# Mutating a nanobody against the penicillinase repressor

The target was the penicillinase repressor from Bacillota, a member of a family of DNA-binding proteins that regulate beta-lactamase genes. The site addressed by the nanobody spanned part of a helix, a short loop and the neighbouring strands.

Target sequence: MKKLPRISQKEQDVLLVFWRDGGNLTASAIADKGDGLGINTVQAAVRNLLKKEYIEISDIVYSGTVLTRSYKPVISAEQYAAYQLQILKINAKNFSVSNFVEHFKENNELDCLKELK

Starting nanobody (VHH) sequence: QVQLVESGGGMVQPGGSLRLSCAASGFTSNDYIESWVRRAPGKGPEWVSYIIQKYGLTLYADSVKGRFTISRDNAKNTLYLQMNSLKPEDTALYYCARIDIYDPSETYWGQGTQVTVSS

The predicted pose of the binder on its target:
């Protein structure tokens, strides 16, 4: 499994827009689709996510006098979640898969575990 | 210390061909949007073509599609523009440019090479 660099909360918020809405998005489209995401915050997050290889440039879109970049995710939400779980298993002394599953039962969220098979 | 040097311009009859070269030196990476831009007499700059090798992307202006081909030689760190079926309206000063993938404010330009298509 490829190591994933740590990301900020704002960088994760941007990724969630891709994972929710999919496709090839410009920074302005990400800002429009995100809750509380300003365009300057999105541009900074996109720059870092490109460096961290979570996203890539998918196209350059011409709109009159401006060439505007669009982006697509490279890392899926499932890859990200799997890596985070693995980091917890390595660093948490007593991580238990059975206790992890019990928290889904406690929160009445067993349906999401049924999709793991 | 970074430098882009264009070459291969000249005079050609309509319907002829030329290949422009842009030799890059002093760059420590190739993570750039590499492009050709032209400026015809009395006109502003017109984007012609770009390539992003990292992502396998190429794009052409409609006015040159099917006639021009952008490419690069990784070993020589050289960008090319193959220009076929040249027209008088292709007459311009041709520049290559490198735009950093991560920081668009990091843009480098060559000094240009003249292409003249006489009719």

On the target, the helix supplied R47, L50 and K51, the loop supplied E53, and the strands supplied I55 through I60 along with Y62, L67 and R69. Residues are numbered sequentially along each chain, without an antibody numbering scheme.

All structures were predicted, and every binding outcome was computed from them rather than measured. Each candidate was built on and compared with the current lead, the best design up to that point, which at first was the starting nanobody.

## Candidate 1: Y55I

Y55I, in CDR2, underperformed the starting design in silico by a wide margin. The binder's tyrosine had rested against target E56 and I57, whereas the isoleucine variant could not be placed reliably on the target. Isoleucine is hydrophobic but lacks a broad, flat ring, so shape may have mattered here. The mutation was dropped.

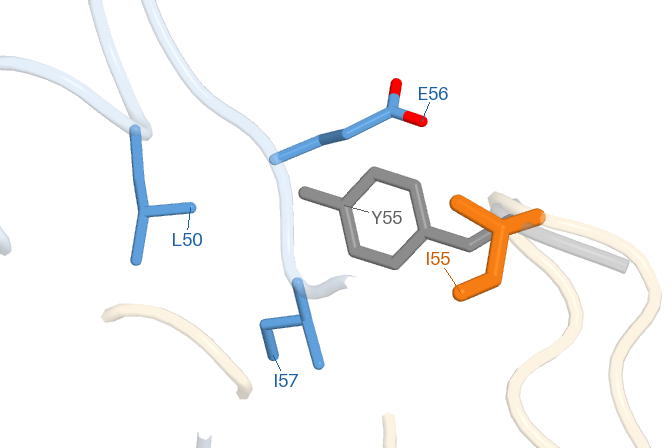
Y55I laid onto the earlier design's pose, with the old side chain in gray, the new one in orange and target L50, E56 and I57 in blue. The close-ups each come from a single predicted structure, whose polar contacts are dashed; the description keeps to bonds found in a majority of the models.

## Candidate 2: L57N

The CDR2 mutation L57N was expected to hurt binding. Leucine had lain against target S58, and with asparagine the prediction gave no dependable complex. A polar amide is costlier to take out of water and probably covered this part of the strand less well. Leucine stayed.

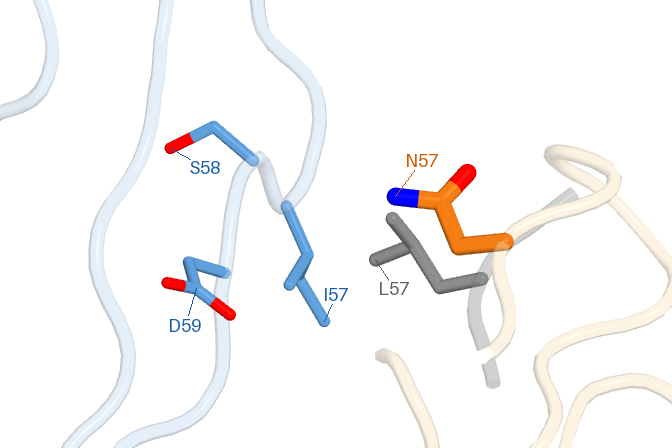
Binder mutation L57N beside target I57, S58 and D59.

## Candidate 3: I99W

I99W, in CDR3, outperformed the starting design in silico. Isoleucine had only grazed target R69, and tryptophan did the same, so the contacts did not explain the gain. The larger ring may have filled space or steadied the loop. This candidate became the current lead.

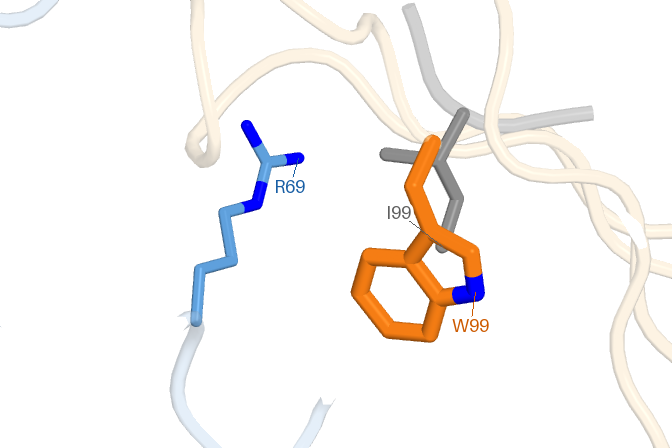
Binder mutation I99W near target R69.

## Candidate 4: I101E

I101E, also in CDR3, was expected to hurt binding severely. Binder I101 had made a backbone hydrogen bond with target R69, and the glutamate variant had no trustworthy docked arrangement. Although glutamate might seem a natural partner for arginine, a charge here may have been too buried or may have disturbed the backbone pairing. It was not kept.

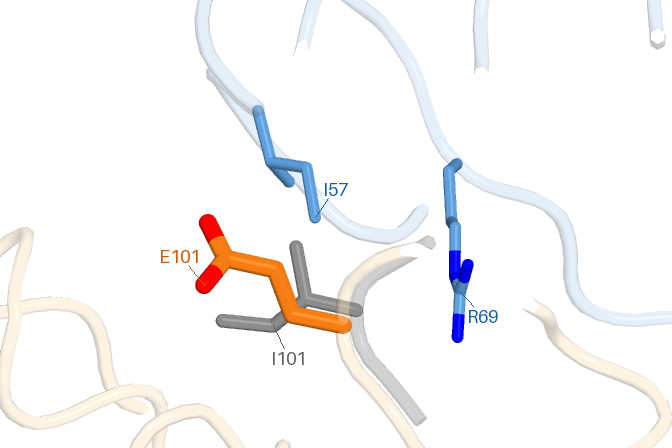
Binder mutation I101E with target I57 and R69.

## Candidate 5: Y55V

With Y55V in CDR2, the nanobody greatly underperformed the current lead in silico. Tyrosine's packing against target E56 and I57 gave way to an uncertain binding mode. Valine is short and branches close to the backbone, so it probably could not span the same surface. The lead was unchanged.

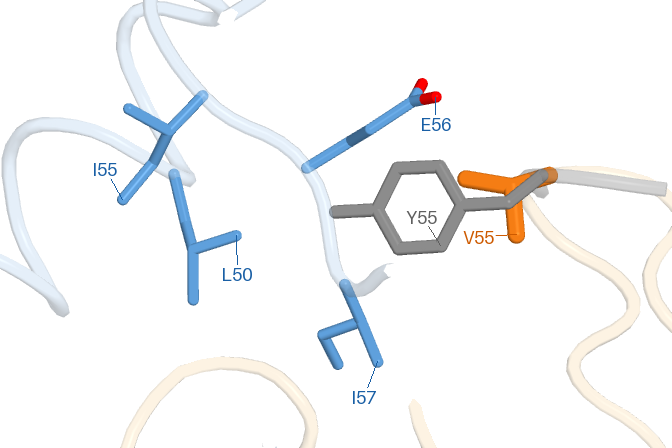
Binder mutation Y55V with target L50, I55, E56 and I57.

## Candidate 6: D103Y

The CDR3 mutation D103Y was expected to help. Aspartate had packed against target R47 and formed a salt bridge with it, while tyrosine kept the packing without the charge pair. Elsewhere, binder W99 gained contact with target L67, and binder I101 with target I57.

An exposed salt bridge often contributes little because water competes for the charges, and broader packing plausibly outweighed its loss. D103Y joined I99W in the current lead.

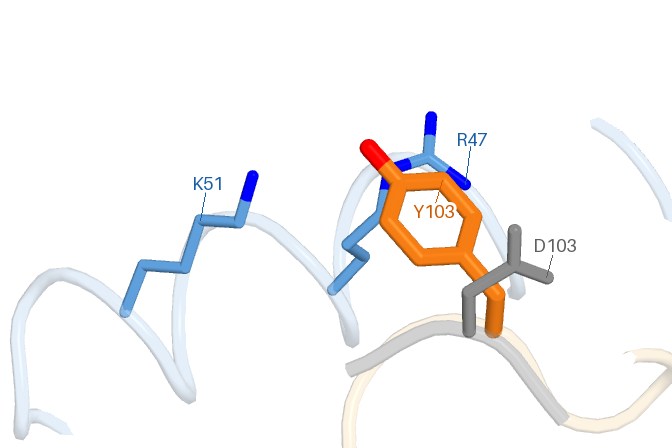
Binder mutation D103Y beside target R47 and K51.

## Candidate 7: I33E

I33E, in CDR1, underperformed badly in silico. In the current lead, this isoleucine touched target I57 and R69, but no reliable complex emerged with glutamate. Burying a carboxylate beside the target's isoleucine likely cost more than the nearby arginine could repay. Binder I33 was retained.

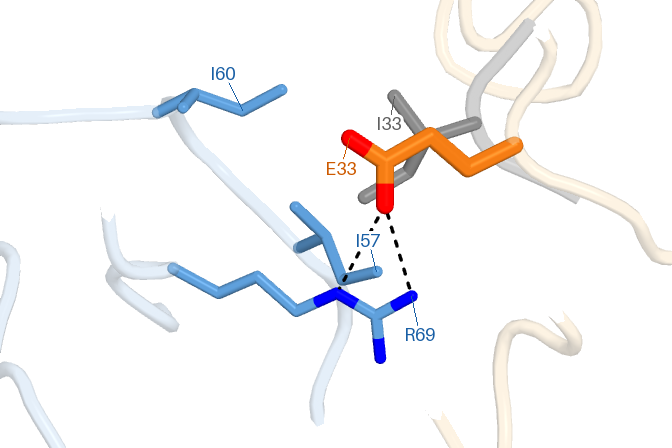
Binder mutation I33E among target I57, I60 and R69.

## Candidate 8: Y55N

Y55N was expected to hurt binding greatly. Where the CDR2 tyrosine had sat against target E56 and I57, asparagine only brushed them. Packing was also lost between binder W99 and target R69, and between binder I101 and target I57, which suggested that the ring helped seat CDR3 as well. The mutation was discarded.

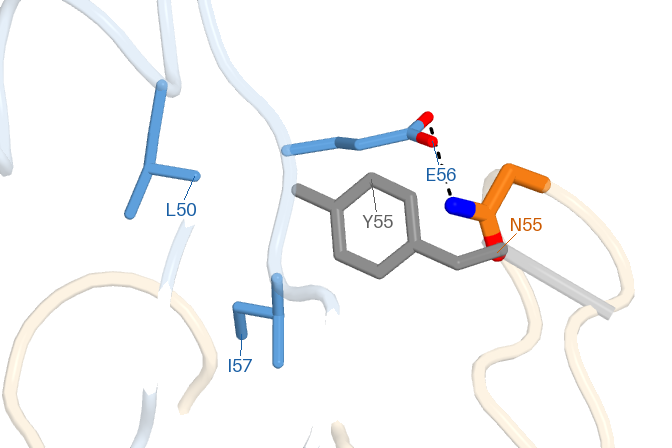
Binder mutation Y55N near target L50, E56 and I57.

## Candidate 9: D100F

In silico, the CDR3 mutation D100F underperformed the current lead. The backbone hydrogen bond to target R69 was present before and after, leaving no clear cause in the contacts. One possibility was that the bulky hydrophobic ring found nothing to rest against. Aspartate remained.

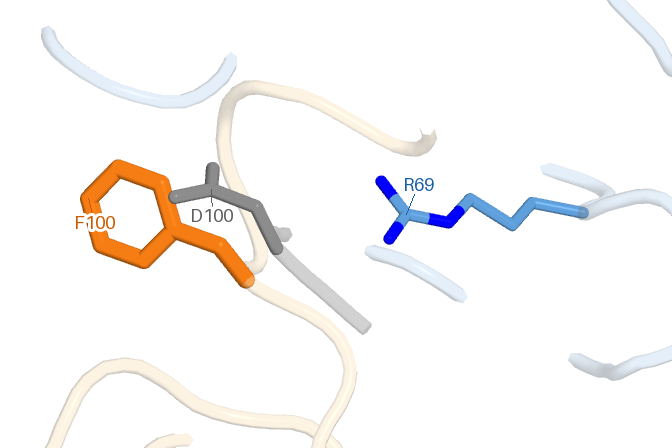
Binder mutation D100F with target R69.

## Candidate 10: Y102D

Y102D, in CDR3, was expected to hurt by a large margin. Tyrosine had lain across R47, L50 and K51 of the target helix, and the aspartate variant could not be positioned with confidence. Despite its positive charges, this patch seemed to suit a ring able to cover the leucine and the long carbon stems of arginine and lysine. The lead kept Y102.

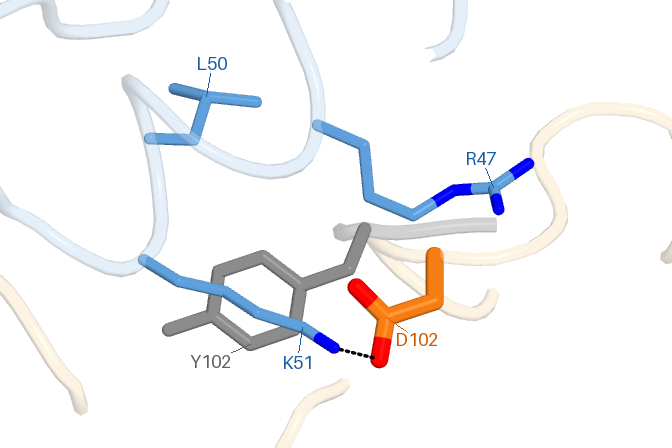
Binder mutation Y102D beside target R47, L50 and K51.

## Candidate 11: P104W

P104W, in CDR3, strongly underperformed in silico. Proline had contacted target R69, and tryptophan reached L67 as well. Binder Y50 also gained hydrogen bonds to target D59 and the backbone of target I60. However, binder W99 lost its packing against target I60, L67 and R69.

The new ring may have displaced W99, or the loop may have needed proline's rigidity. New contacts did not guarantee a better interface, and proline stayed.

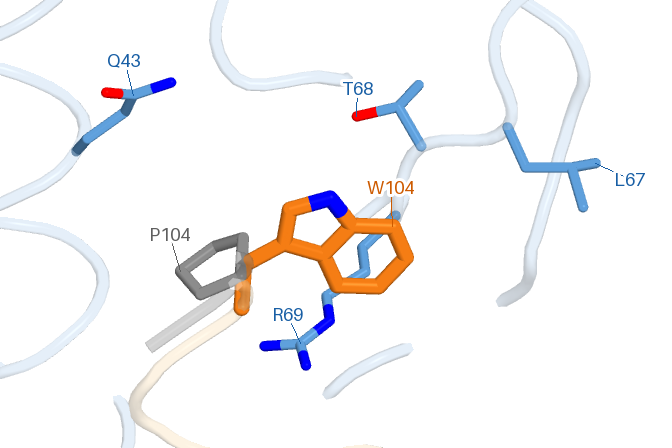
Binder mutation P104W with target Q43, L67, T68 and R69.

## Candidate 12: Y55D

The CDR2 mutation Y55D was expected to hurt binding sharply. It replaced tyrosine's packing against target E56 and I57 with a negative charge close to E56. Binder I33 also lost contact with target R69, as did binder I101 with target I57. Repulsion probably accompanied the cost of removing the ring, and the candidate was set aside.

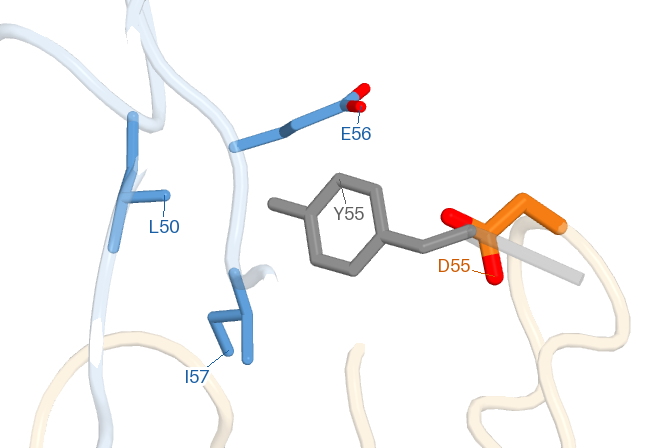
Binder mutation Y55D near target L50, E56 and I57.

## Candidate 13: Y55V alongside I99W and D103Y

Y55V, now made on the lead that included D103Y, underperformed in silico. Valine kept the tyrosine's contact with target E56 but not with I57. The deficit was smaller than on the earlier background, perhaps because the altered CDR3 helped hold the complex together. Tyrosine was again retained.

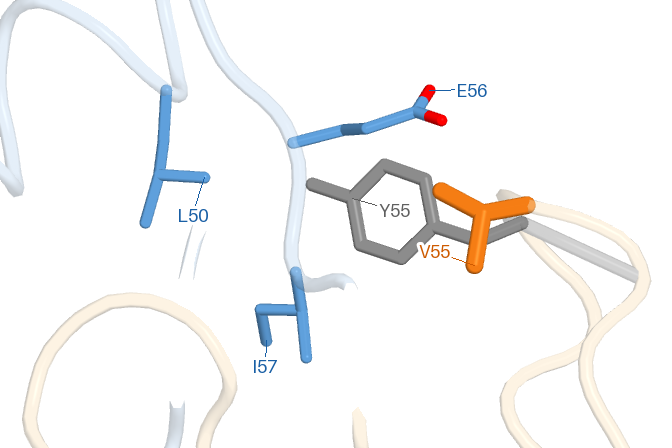
Binder mutation Y55V beside target L50, E56 and I57.

## Candidate 14: Y50S

Y50S, in CDR2, outperformed the current lead in silico. Tyrosine had pressed against target I60, which serine scarcely reached. The binder's framework residue W47 now packed against I60 and made a backbone hydrogen bond with target Y62, while binder I33 and W99 lost their packing with target R69.

Removing bulk apparently let the target strand settle closer to the framework. Y50S was carried forward with I99W and D103Y.

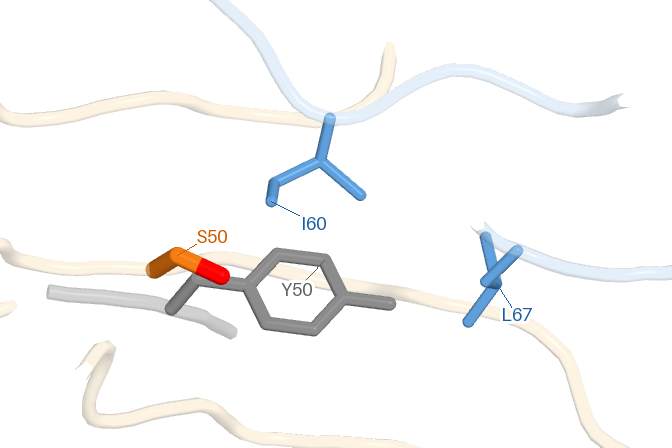
Binder mutation Y50S with target I60 and L67.

## Candidate 15: I52A

I52A, in CDR2, was expected to hurt. Isoleucine had nestled against target I57, whereas alanine only skimmed target I60. Binder W47 lost its packing with target I60 and L67 and exchanged its backbone hydrogen bond to Y62 for a packing contact.

Binder I33 gained contact with target R69, and binder L59 with target I60, but these did not compensate. The isoleucine seemed to brace the surrounding interface, and it was kept.

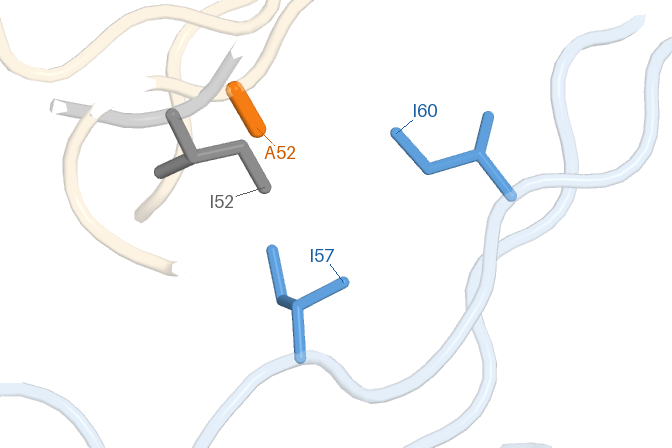
Binder mutation I52A near target I57 and I60.

## Candidate 16: D100S

D100S, in CDR3, performed about the same as the current lead in silico. Serine preserved the backbone hydrogen bond to target R69. Taken with D100F, this suggested that the negative charge was dispensable but that a small polar residue fitted better than a large hydrophobic one. The lead retained D100.

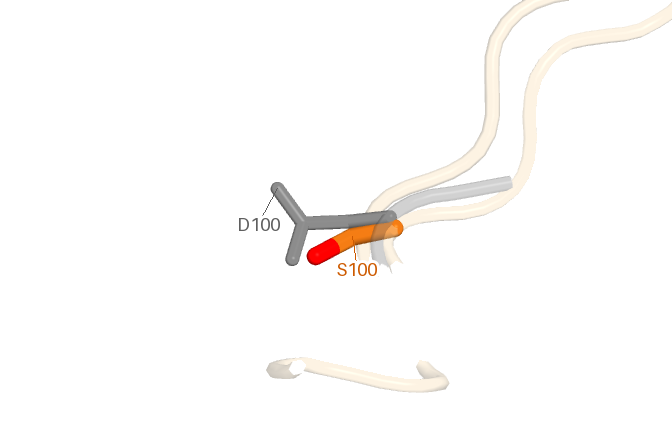
Binder mutation D100S, with no target residue close enough to be drawn.

## The resulting design: Y50S, I99W and D103Y

The best design overall was candidate 14, which carried Y50S, I99W and D103Y. It far outperformed the starting nanobody in silico, and its interface was predicted with confidence.

Final sequence: QVQLVESGGGMVQPGGSLRLSCAASGFTSNDYIESWVRRAPGKGPEWVSSIIQKYGLTLYADSVKGRFTISRDNAKNTLYLQMNSLKPEDTALYYCARWDIYYPSETYWGQGTQVTVSS

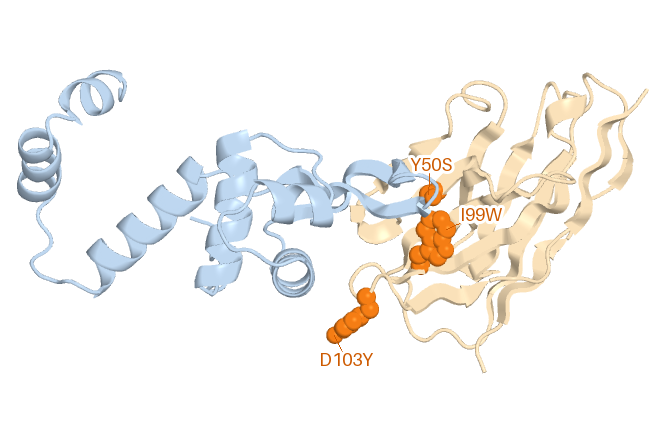
The whole final complex, with the target in pale blue, the binder in pale orange and the side chains that differ from the start as orange spheres.

## What the predictions favored against this target

Along the target strands, the predictions favored hydrophobic cover. Binder I33, I52 and I101 gathered around target I57, while binder I33, W47 and W99 met target I60. Tyrosine at binder position 55, lying against target E56 and I57, beat every replacement tried, and leucine at binder position 57 was preferred to asparagine. Useful size depended on location: tryptophan was favored at binder position 99, but serine at position 50, where it appeared to make room for W47.

At the target helix, the predictions favored aromatic rings over acidic side chains. Binder Y102 covered target R47, L50 and K51, and in the final model binder Y103 rested against R47 and hydrogen-bonded to K51. Target R69 was held by backbone hydrogen bonds with binder D100 and I101 and by packing from P104, with either aspartate or serine acceptable at position 100.

The changes to avoid in the binder, according to these predictions, were acidic residues at positions 33, 55, 101 and 102, loss of the ring at 55, trimming 52 to alanine, and bulky aromatics at 100 or 104. Although the site carried several positive charges, well-fitted packing served it better in silico than added negative charge.